Student: What surface does this minibinder cover on its target, an Ldh family oxidoreductase from Burkholderiales?
Target: MDRRENVDAAQWRQWAEACLRALDFSAADAQCLASSLAQTSLWGIDSHGIARLPHYLNRVVHGSILARPQIRIEQSGPATAQVHGGRGHGIVVAHRANAAAMALAREAGVSAVGVSDSSHCGAIGLYTRAAAKEGLIGIAFTHSDSIAAPFGGWQPYFGTNPISFAFPRQGGEPLCLDMATTSIPWNRVMNARRDGVELPAGWHWMPRGVA
Starting binder: GVDALFFIMRKGGNKKARKALRKIAEILREFYLSNSEMVELTVELLEASVDGDDEKTEELMKKLAEKQ

Predicted starting complex, target first:
């Protein structure tokens, strides 16, 4: 049943990795991006899945996404960091940020990590589920700057500023709860981070998609 | 601008994790008024997980999974 879909996904991943490598992505980042897009499509989330690859390749050719970004992690406290994406691909940057957030949470019991100077990070369940597979509780908020239709068009889509939660589960896949909304009061989200953990200096927001 | 924000917590967390959770719960209740049952179950699950209450956590995960 799923065996044929998995073979088709593996073949697509190999082709996508080759395309990305031809545009100077590292092997690790090409694998990360290709596997993330394939997994997103396997979840049935077509707006952020494999159909995005042509758009991303164009962004790299045009120079608005760098294939080899200088990603910088600026830790500001025991439980807080800011990740400067260096205009890298949002999925690559977000995986790095999520790994940093997991490491901080293991040590401090909780973490709050922000990402700037990046691009859209795809389906945020990628990151919360990864945390939950490591036995952690993952919570992610994203602020989408772009509106896309399936297969790379530009149209409004349902749900700006999505929220994801994922919880570890014994003997199975994590429980992942993805919630979409038309608005998020980003100041309220950042106040929750500040009151529980400190924010890096110079962090700021502008809400988008408020209705 | 800001592209994403990650909050990650250990099960059986600490006072700082509980404080951050309370603020997230307040935001969720204000923000998702049209589906208050899902929001309340999610908040309960977060609380049980931070407290390390494995039995309550499994009960709530079953309820939430059935609603998906």
């Amino acid at each position: 049943m799923d065996r044929r879909e998995n073979v088709d996904a593996a073949q697509w991943r190999q082709w996508a990795e080759a395309c990305l490598r031809a545009l100077d992505f590292s092997a690790a980042d090409a694998q990360c991006l290709a596997s993330s897009l394939a997994q997103t499509s396997l979840w049935g989330i077509d707006s952020h899945g494999i159909a995005r690859l042509p758009h991303y390749l164009n962004r790299v050719v045009h120079g608005s996404i760098l294939a080899r970004p200088q990603i910088r992690i600026e830790q500001s406290g025991p439980a807080t960091a800011q990740v400067h994406g260096g205009r890298g691909h949002g999925i690559v940057v977000a995986h790095r940020a999520n790994a940093a957030a997991m490491a901080l949470a293991r040590e401090a019991g909780v973490s709050a990590v922000g990402v700037s100077d990046s691009s859209h990070c795809g389906a945020i369940g990628l990151y919360t589920r990864a945390a939950a597979k490591e036995g952690l509780i993952g919570i992610a908020f994203t602020h989408s700057d772009s509106i896309a239709a399936p297969f790379g068009g530009w149209q409004p889509y349902f749900g700006t500023n999505p929220i994801s939660f994922a919880f570890p589960r014994q003997g199975g896949e994590p429980l992942c709860l993805d919630m979409a909304t038309t608005s998020i009061p980003w100041n309220r989200v950042m106040n929750a981070r500040r009151d529980g953990v400190e924010l890096p200096a110079g962090w700021h927001w502008m809400p988008r998609g408020v209705a | 601008g800001v592209d994403a924000l990650f909050f990650i917590m250990r099960k059986g967390g600490n006072k700082k994790a509980r404080k951050a959770l309370r603020k997230i719960a307040e935001i969720l209740r204000e923000f998702y008024l049209s589906n208050s049952e899902m929001v309340e179950l999610t908040v309960e699950l977060l609380e049980a997980s931070v407290d390390g209450d494995d039995e309550k956590t499994e009960e709530l995960m079953k309820k939430l999974a059935e609603k998906q």

Tutor: A largely hydrophobic one, made of strands and flanking helices. The binder's strand, residues 3 to 9, slots between target strands S111 to V115 and I137 to T142, hydrogen-bonding to both backbones. Its helices cover I163, F165, F167 and their surroundings. Positions up to 68 here are the binder's, and all higher numbers are the target's. Every structure and binding outcome we discuss is predicted, with nothing measured.

Student: The starting design is our reference, then. What about F6I with M9L? F6 packs against A94, A97, V115, Y127 and A140, and M9 against V110 and I137.

Tutor: The pair is predicted to be tolerated, and the reference stays. I6 has a smaller footprint, on A97 and N98, while L9 keeps methionine's partners. Both retain their backbone hydrogen bonds, which may be enough here.

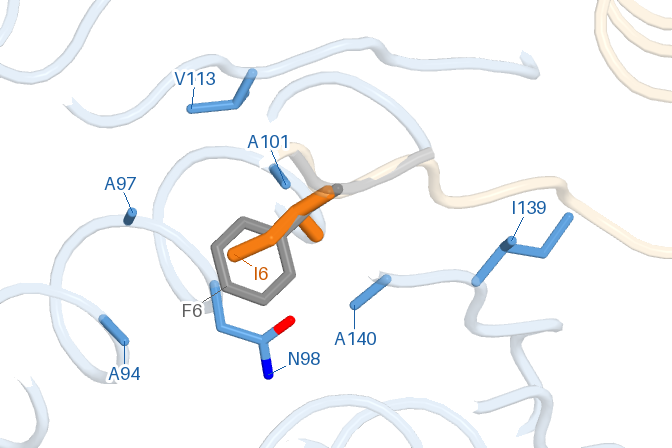
F6I near A97, N98 and A140, with the old side chain gray, the new one orange and target residues blue. The close-ups each come from a single predicted structure, whose polar contacts are dashed; some don't hold up in repeat predictions, and the text doesn't count them.

Student: And A65Q? That alanine, in the third helix, only grazes R169 and L175.

Tutor: Predicted binding is about the same. Q65 hydrogen-bonds to R169, but such a bond at the rim probably just replaces one with water.

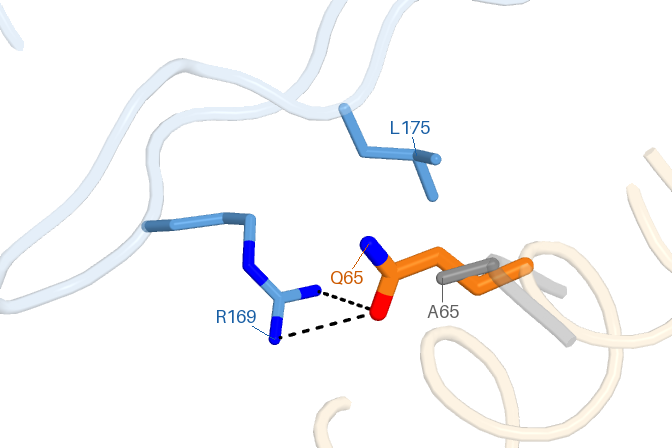
A65Q beside R169 and L175.

Student: How about D3H, L5W and K11Y? D3 bonds to S118 and the neighboring strands, near the like-charged D145. L5 contacts W186, M190, R193 and W203, and loop residue K11 lies on I137.

Tutor: This mutant is expected to bind much like the reference. H3 rests on S116 and H143, W5 on G114, F141 and W205, and Y11 hardly reaches I137. Gains and losses may cancel.

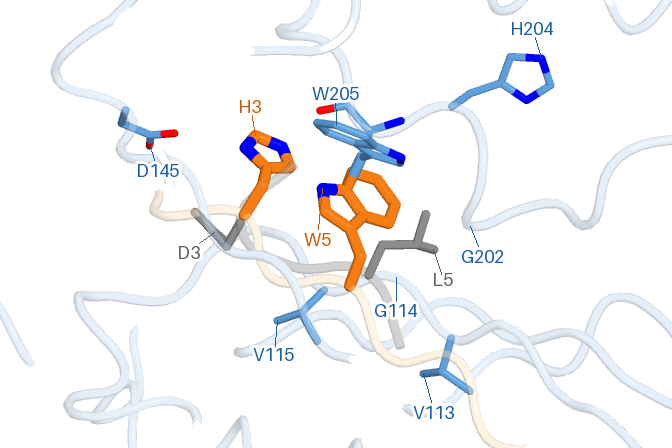
L5W and D3H with G114, V115, D145 and W205.

Student: What of A20S and E30D, in the first helix? A20 brushes A192 and G196, and E30 forms a salt bridge with R188.

Tutor: They are predicted to be tolerated, though the binder shifts. S20 skims V110, and the shorter D30 finds no lasting partner, so the bridge seems dispensable.

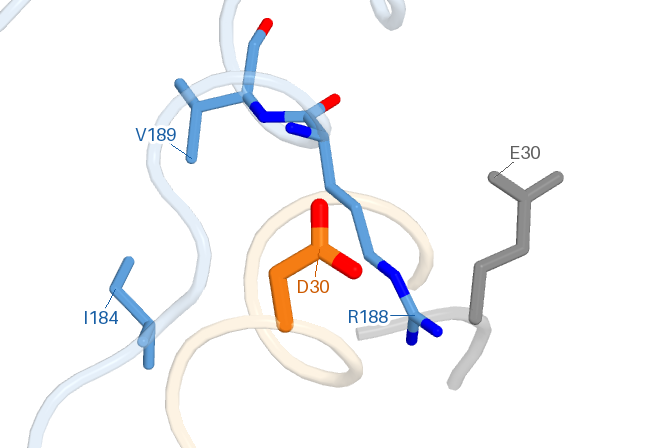
E30D near R188 and V189, with the old binder overlaid on the new pose.

Student: Take V2I, K11Q and F31W. V2 sits against W203 and W205, K11 against I137, and F31 against I163 and P185.

Tutor: Predicted binding is weaker. I2 keeps only W205, Q11 adds P168, and W31 touches I163 and T181 while bonding to the S183 backbone. The larger ring may fit less well, but I can't separate it from the other changes.

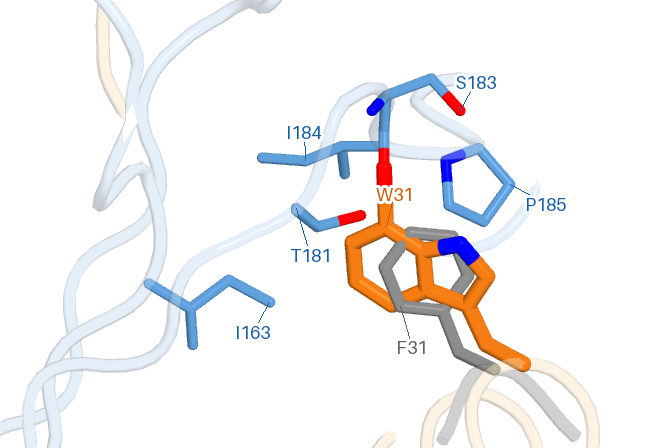
F31W among I163, T181, S183 and P185.

Student: What happens with F7I, R10Y and A17H? F7 contacts A112, F141, V189 and R193. R10 bonds to the backbone of R106 and G109, and A17 meets V110.

Tutor: That mutant is predicted to bind more weakly. H17 stays on V110, but I7 now pairs with V113, as F6 did, and Y10 with I137, as M9 did. The strand has slipped by one residue. Neighboring side chains on a strand point opposite ways, so this likely sends them into pockets that suit them less.

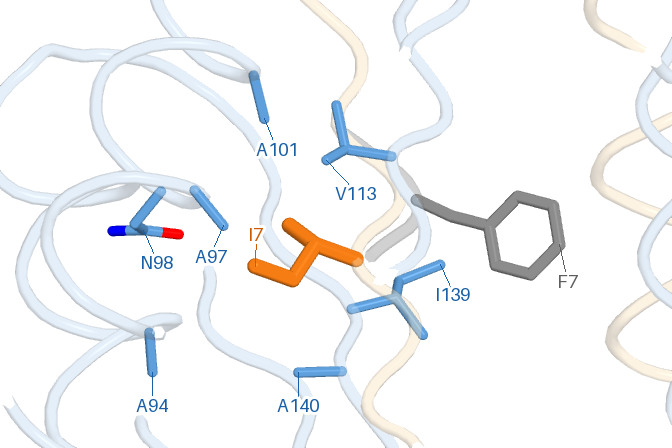
F7I with A97, N98, A101 and V113, the old binder overlaid on the new pose.

Student: Consider F7E, K23A and F31L. Besides the two rings we've met, this replaces K23, which forms a salt bridge with D195.

Tutor: It is expected to be a far weaker binder, and no reliable placement emerges. Burying a charge in F7's hydrophobic site is a plausible cause, although the other changes could contribute.

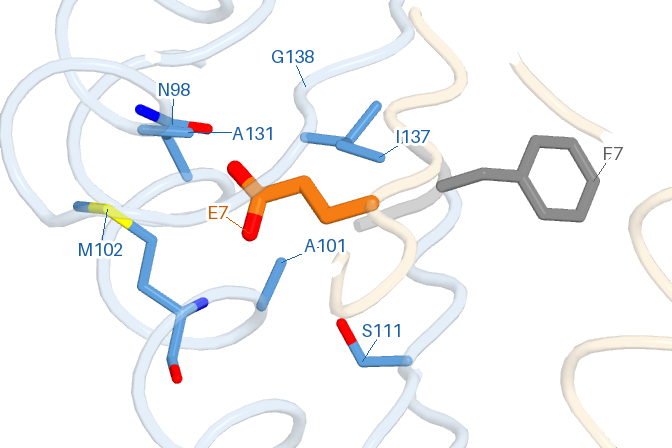
F7E with N98, A101, M102 and I137.

Student: And D3T, A4L and A20Y? D3 lies near D145, A4 offers just backbone bonding to V115, and A20 scarcely reaches the target.

Tutor: Together they are predicted to boost binding, and this becomes the reference. T3 keeps the backbone bonds without the negative charge. L4 reaches A94, V115, C121 and T142, and Y20 covers V110 and A112. Filling spare hydrophobic space and easing repulsion could both help, but no single change can take the credit.

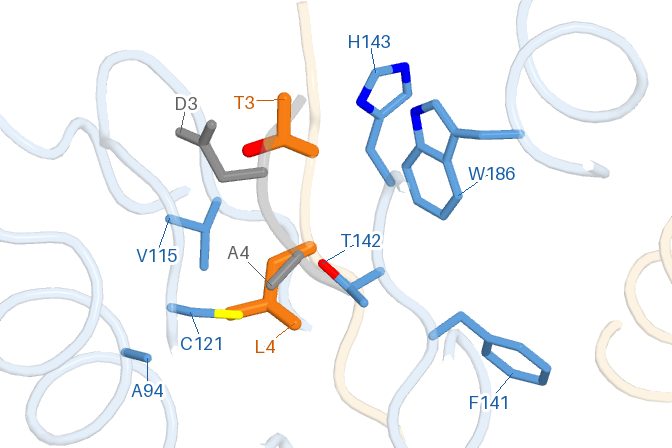
D3T and A4L with A94, V115, C121 and T142.

Student: From there, what about F7H and Y32F? F7 now rests on A112, I139 and F141, and Y32 on I163, M179 and T181.

Tutor: The pair is predicted to be severely damaging. F32 keeps tyrosine's partners, but H7 moves into I8's site by A101, M102 and A131 and bonds to N98. The binder shifts and L4 loses A94. I suspect the more polar ring cannot hold the strand in register.

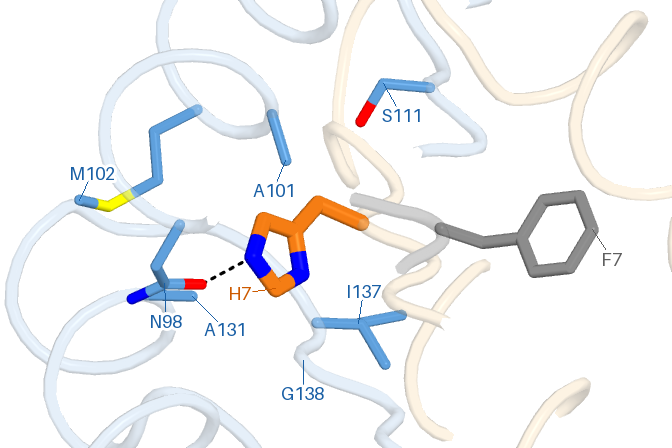
F7H with N98, A101, M102 and A131.

Student: How does F6I fare alone? In this reference F6 touches A94, A97, N98, V115, Y127 and A140.

Tutor: Here it is predicted to diminish binding. I6 takes over F7's pairing with I139 and lies on F141, so the strand has slipped again. The ring probably helps fix the alignment. Since F6I was tolerated alongside M9L in the starting design, its cost seems to depend on the surrounding sequence.

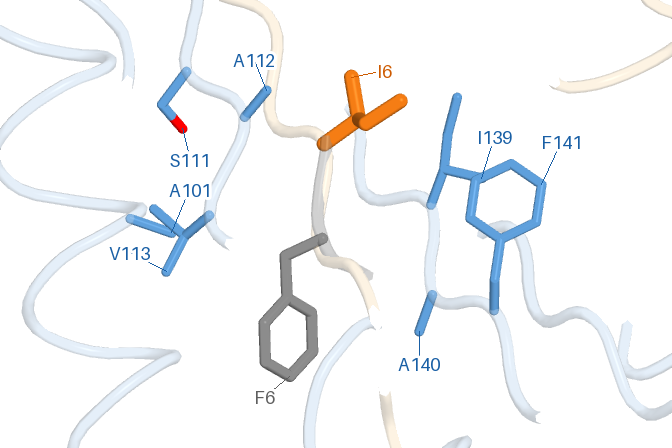
F6I with V113, I139, A140 and F141.

Student: And M9L alone, where the methionine contacts V110, I137 and I139?

Tutor: Predicted binding is essentially unchanged. Leucine keeps those partners and the backbone bond to I137, so a similar hydrophobic side chain appears to serve.

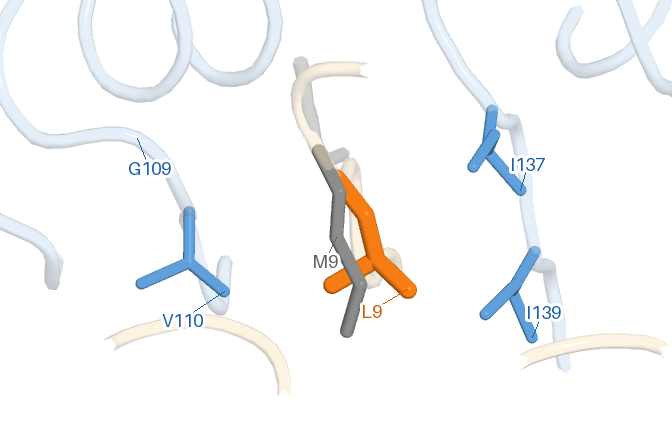
M9L beside V110, I137 and I139.

Student: Suppose we combine F7M with A17I. F7 sits on A112, I139 and F141, and A17 on V110.

Tutor: This is expected to be a weaker binder. M7 merely grazes S111, I137 and G138, I17 skims G109 and V110, and Y20 loses A112. Being hydrophobic may not suffice at position 7, though A17I could share the blame.

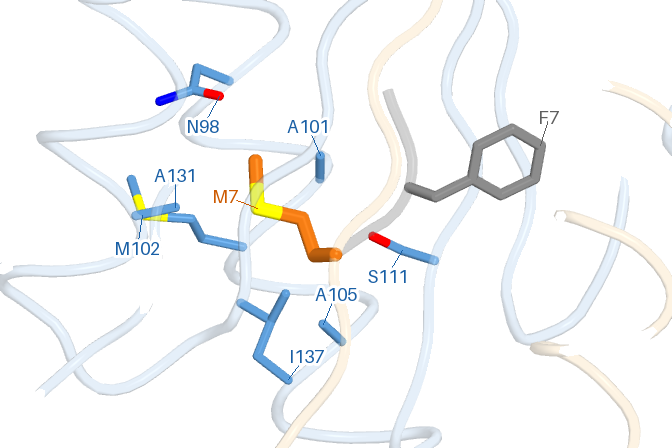
F7M with S111, I137 and A101.

Student: What about A17L with I24T? A17 meets V110, while I24 only brushes I139 and F141.

Tutor: Predicted binding is much weaker. L17 still meets V110 and T24 still brushes F141, but K16 and Y20 lose V110. These contacts hardly explain so large a drop. Leucine's bulk or threonine's polarity might unsettle the first helix.

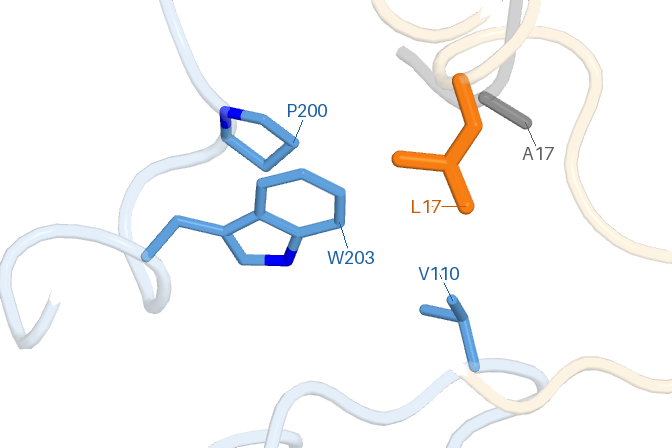
A17L near V110, P200 and W203, with the old binder overlaid on the new pose.

Student: Then A17T by itself, at that same contact with V110?

Tutor: It is predicted to be tolerated, so the reference stands. T17 lies lightly against G109 and V110, suggesting there is room for a small branched side chain.

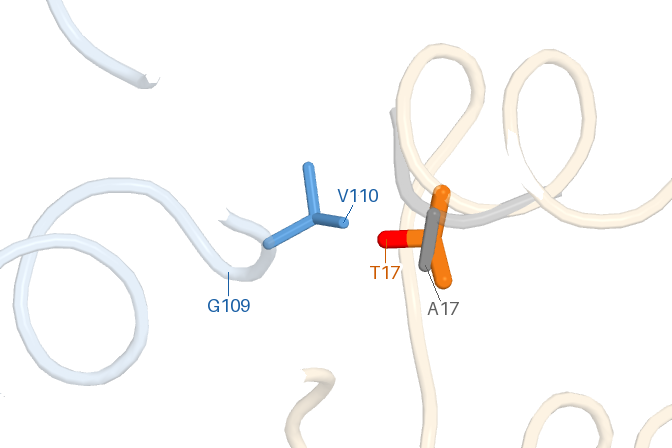
A17T beside G109 and V110.

Student: In the second helix, S49 presses on I137 and F167. What does S49G do?

Tutor: The mutant is predicted to bind more tightly and becomes the reference. G49 is barely in contact with either residue, and elsewhere L64 gains M179. The contacts give no clear reason, and glycine usually destabilizes helices. Perhaps it helps to remove a hydroxyl from a hydrophobic patch.

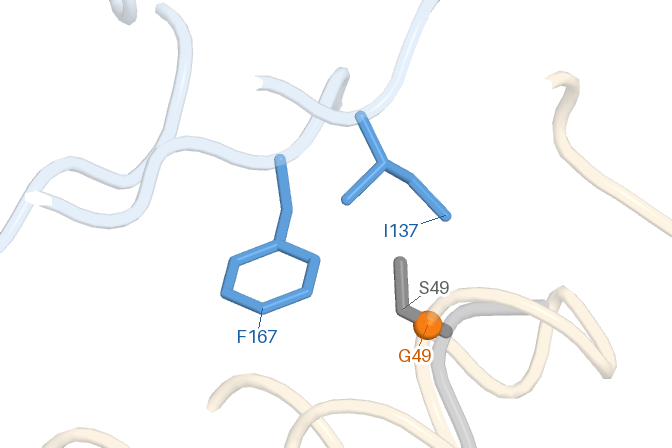
S49G beside I137 and F167.

Student: How about F6V, I8Y and M9Q? F6 contacts A97, N98, Y127 and A140. I8 nestles among A101, M102, A105, A131 and L136, and M9 lies on V110 and I139.

Tutor: They are predicted to diminish binding sharply. The strand slides by two residues: V6 occupies I8's pocket, Y8 takes R10's place at G109 and L136, and Q9 ends up on I137 and P168. T3 loses its bonds to V115 and T142. Possibly that pocket prefers a compact aliphatic group to tyrosine, but these changes aren't separable.

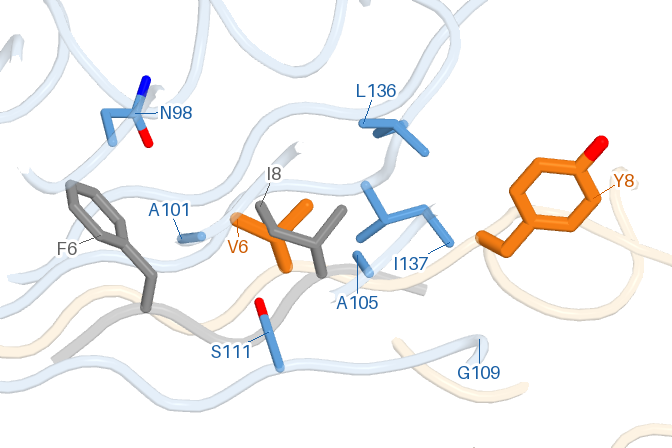
I8Y and F6V with A101, A105, G109 and L136, the old binder overlaid on the new pose.

Student: And A17V with K23V? By now A17 only skims V110, and K23 has no consistent partner.

Tutor: The pair is predicted to be advantageous, giving a new reference. V17 makes no stable contact, V23 just grazes L199, and M9 regains I137. That explains little, so the benefit may be indirect, and I can't assign it to either valine.

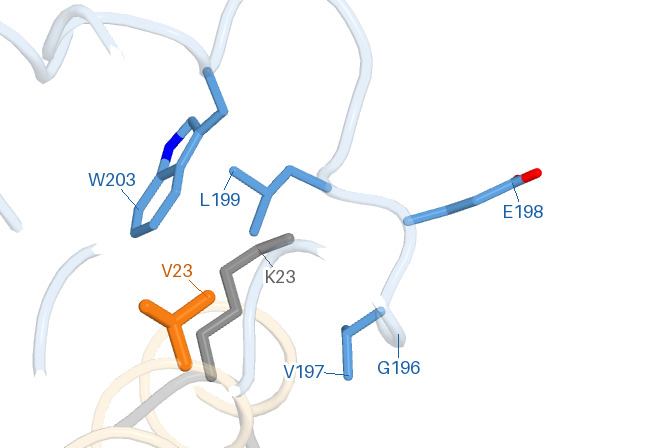
K23V near V197, L199 and W203.

Student: What about F31S? The ring now sits among F141, I163, W186 and V189.

Tutor: This mutant is predicted to bind far more weakly. S31 touches T181 and makes a backbone hydrogen bond to it, but the ring's contacts vanish and L28 loses F141. As the only change, it points to F31 as a hydrophobic anchor for the first helix.

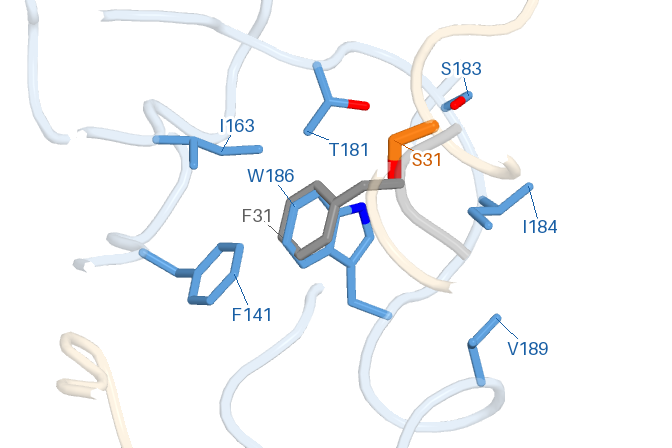
F31S with F141, I163, T181, W186 and V189.

Student: So which design comes out best?

Tutor: The one carrying D3T, A4L, A17V, A20Y, K23V and S49G. It is expected to be a far stronger binder than the start, and its interface is modelled with confidence.
Final binder: GVTLLFFIMRKGGNKKVRKYLRVIAEILREFYLSNSEMVELTVELLEAGVDGDDEKTEELMKKLAEKQ

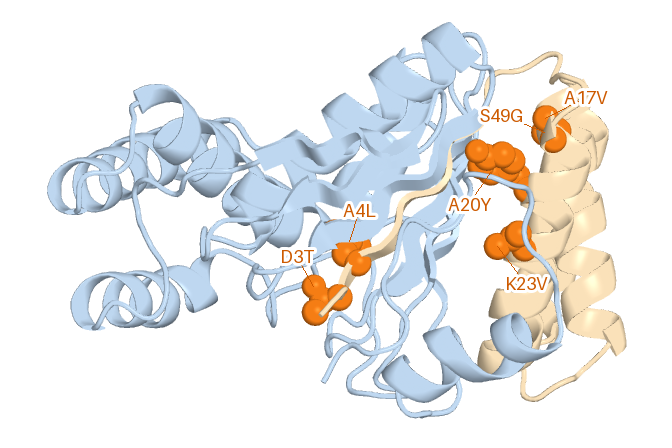
The final complex, target pale blue and binder pale orange, with side chains that differ from the start as orange spheres.

Student: What does this target want from a binder?

Tutor: The predictions favor a strand held in register, bonded to the target's backbone on both sides. On one face, they favor L4 by V115 and C121, F6 by A97 and Y127, and I8 by A101 and L136. On the other, L5 meets W186, F7 lies on I139 and F141, and position 9 takes methionine or leucine. Every mutant replacing F7 has weaker predicted binding, though each also carries other changes.

Among the helices, they favor phenylalanine at 31, glycine over serine at 49 and a small residue at 17, while L46, M61 and L64 cover the hydrophobic stretch from F165 to M179. Neutral T3, aromatic Y20 and V23 are supported only in combination. Polar contacts at the rim, from positions 30 and 65, seem to matter little. The things to avoid are polar or charged replacements for F7 and F31, bulk at 8 or 17, and changes that let the strand slide.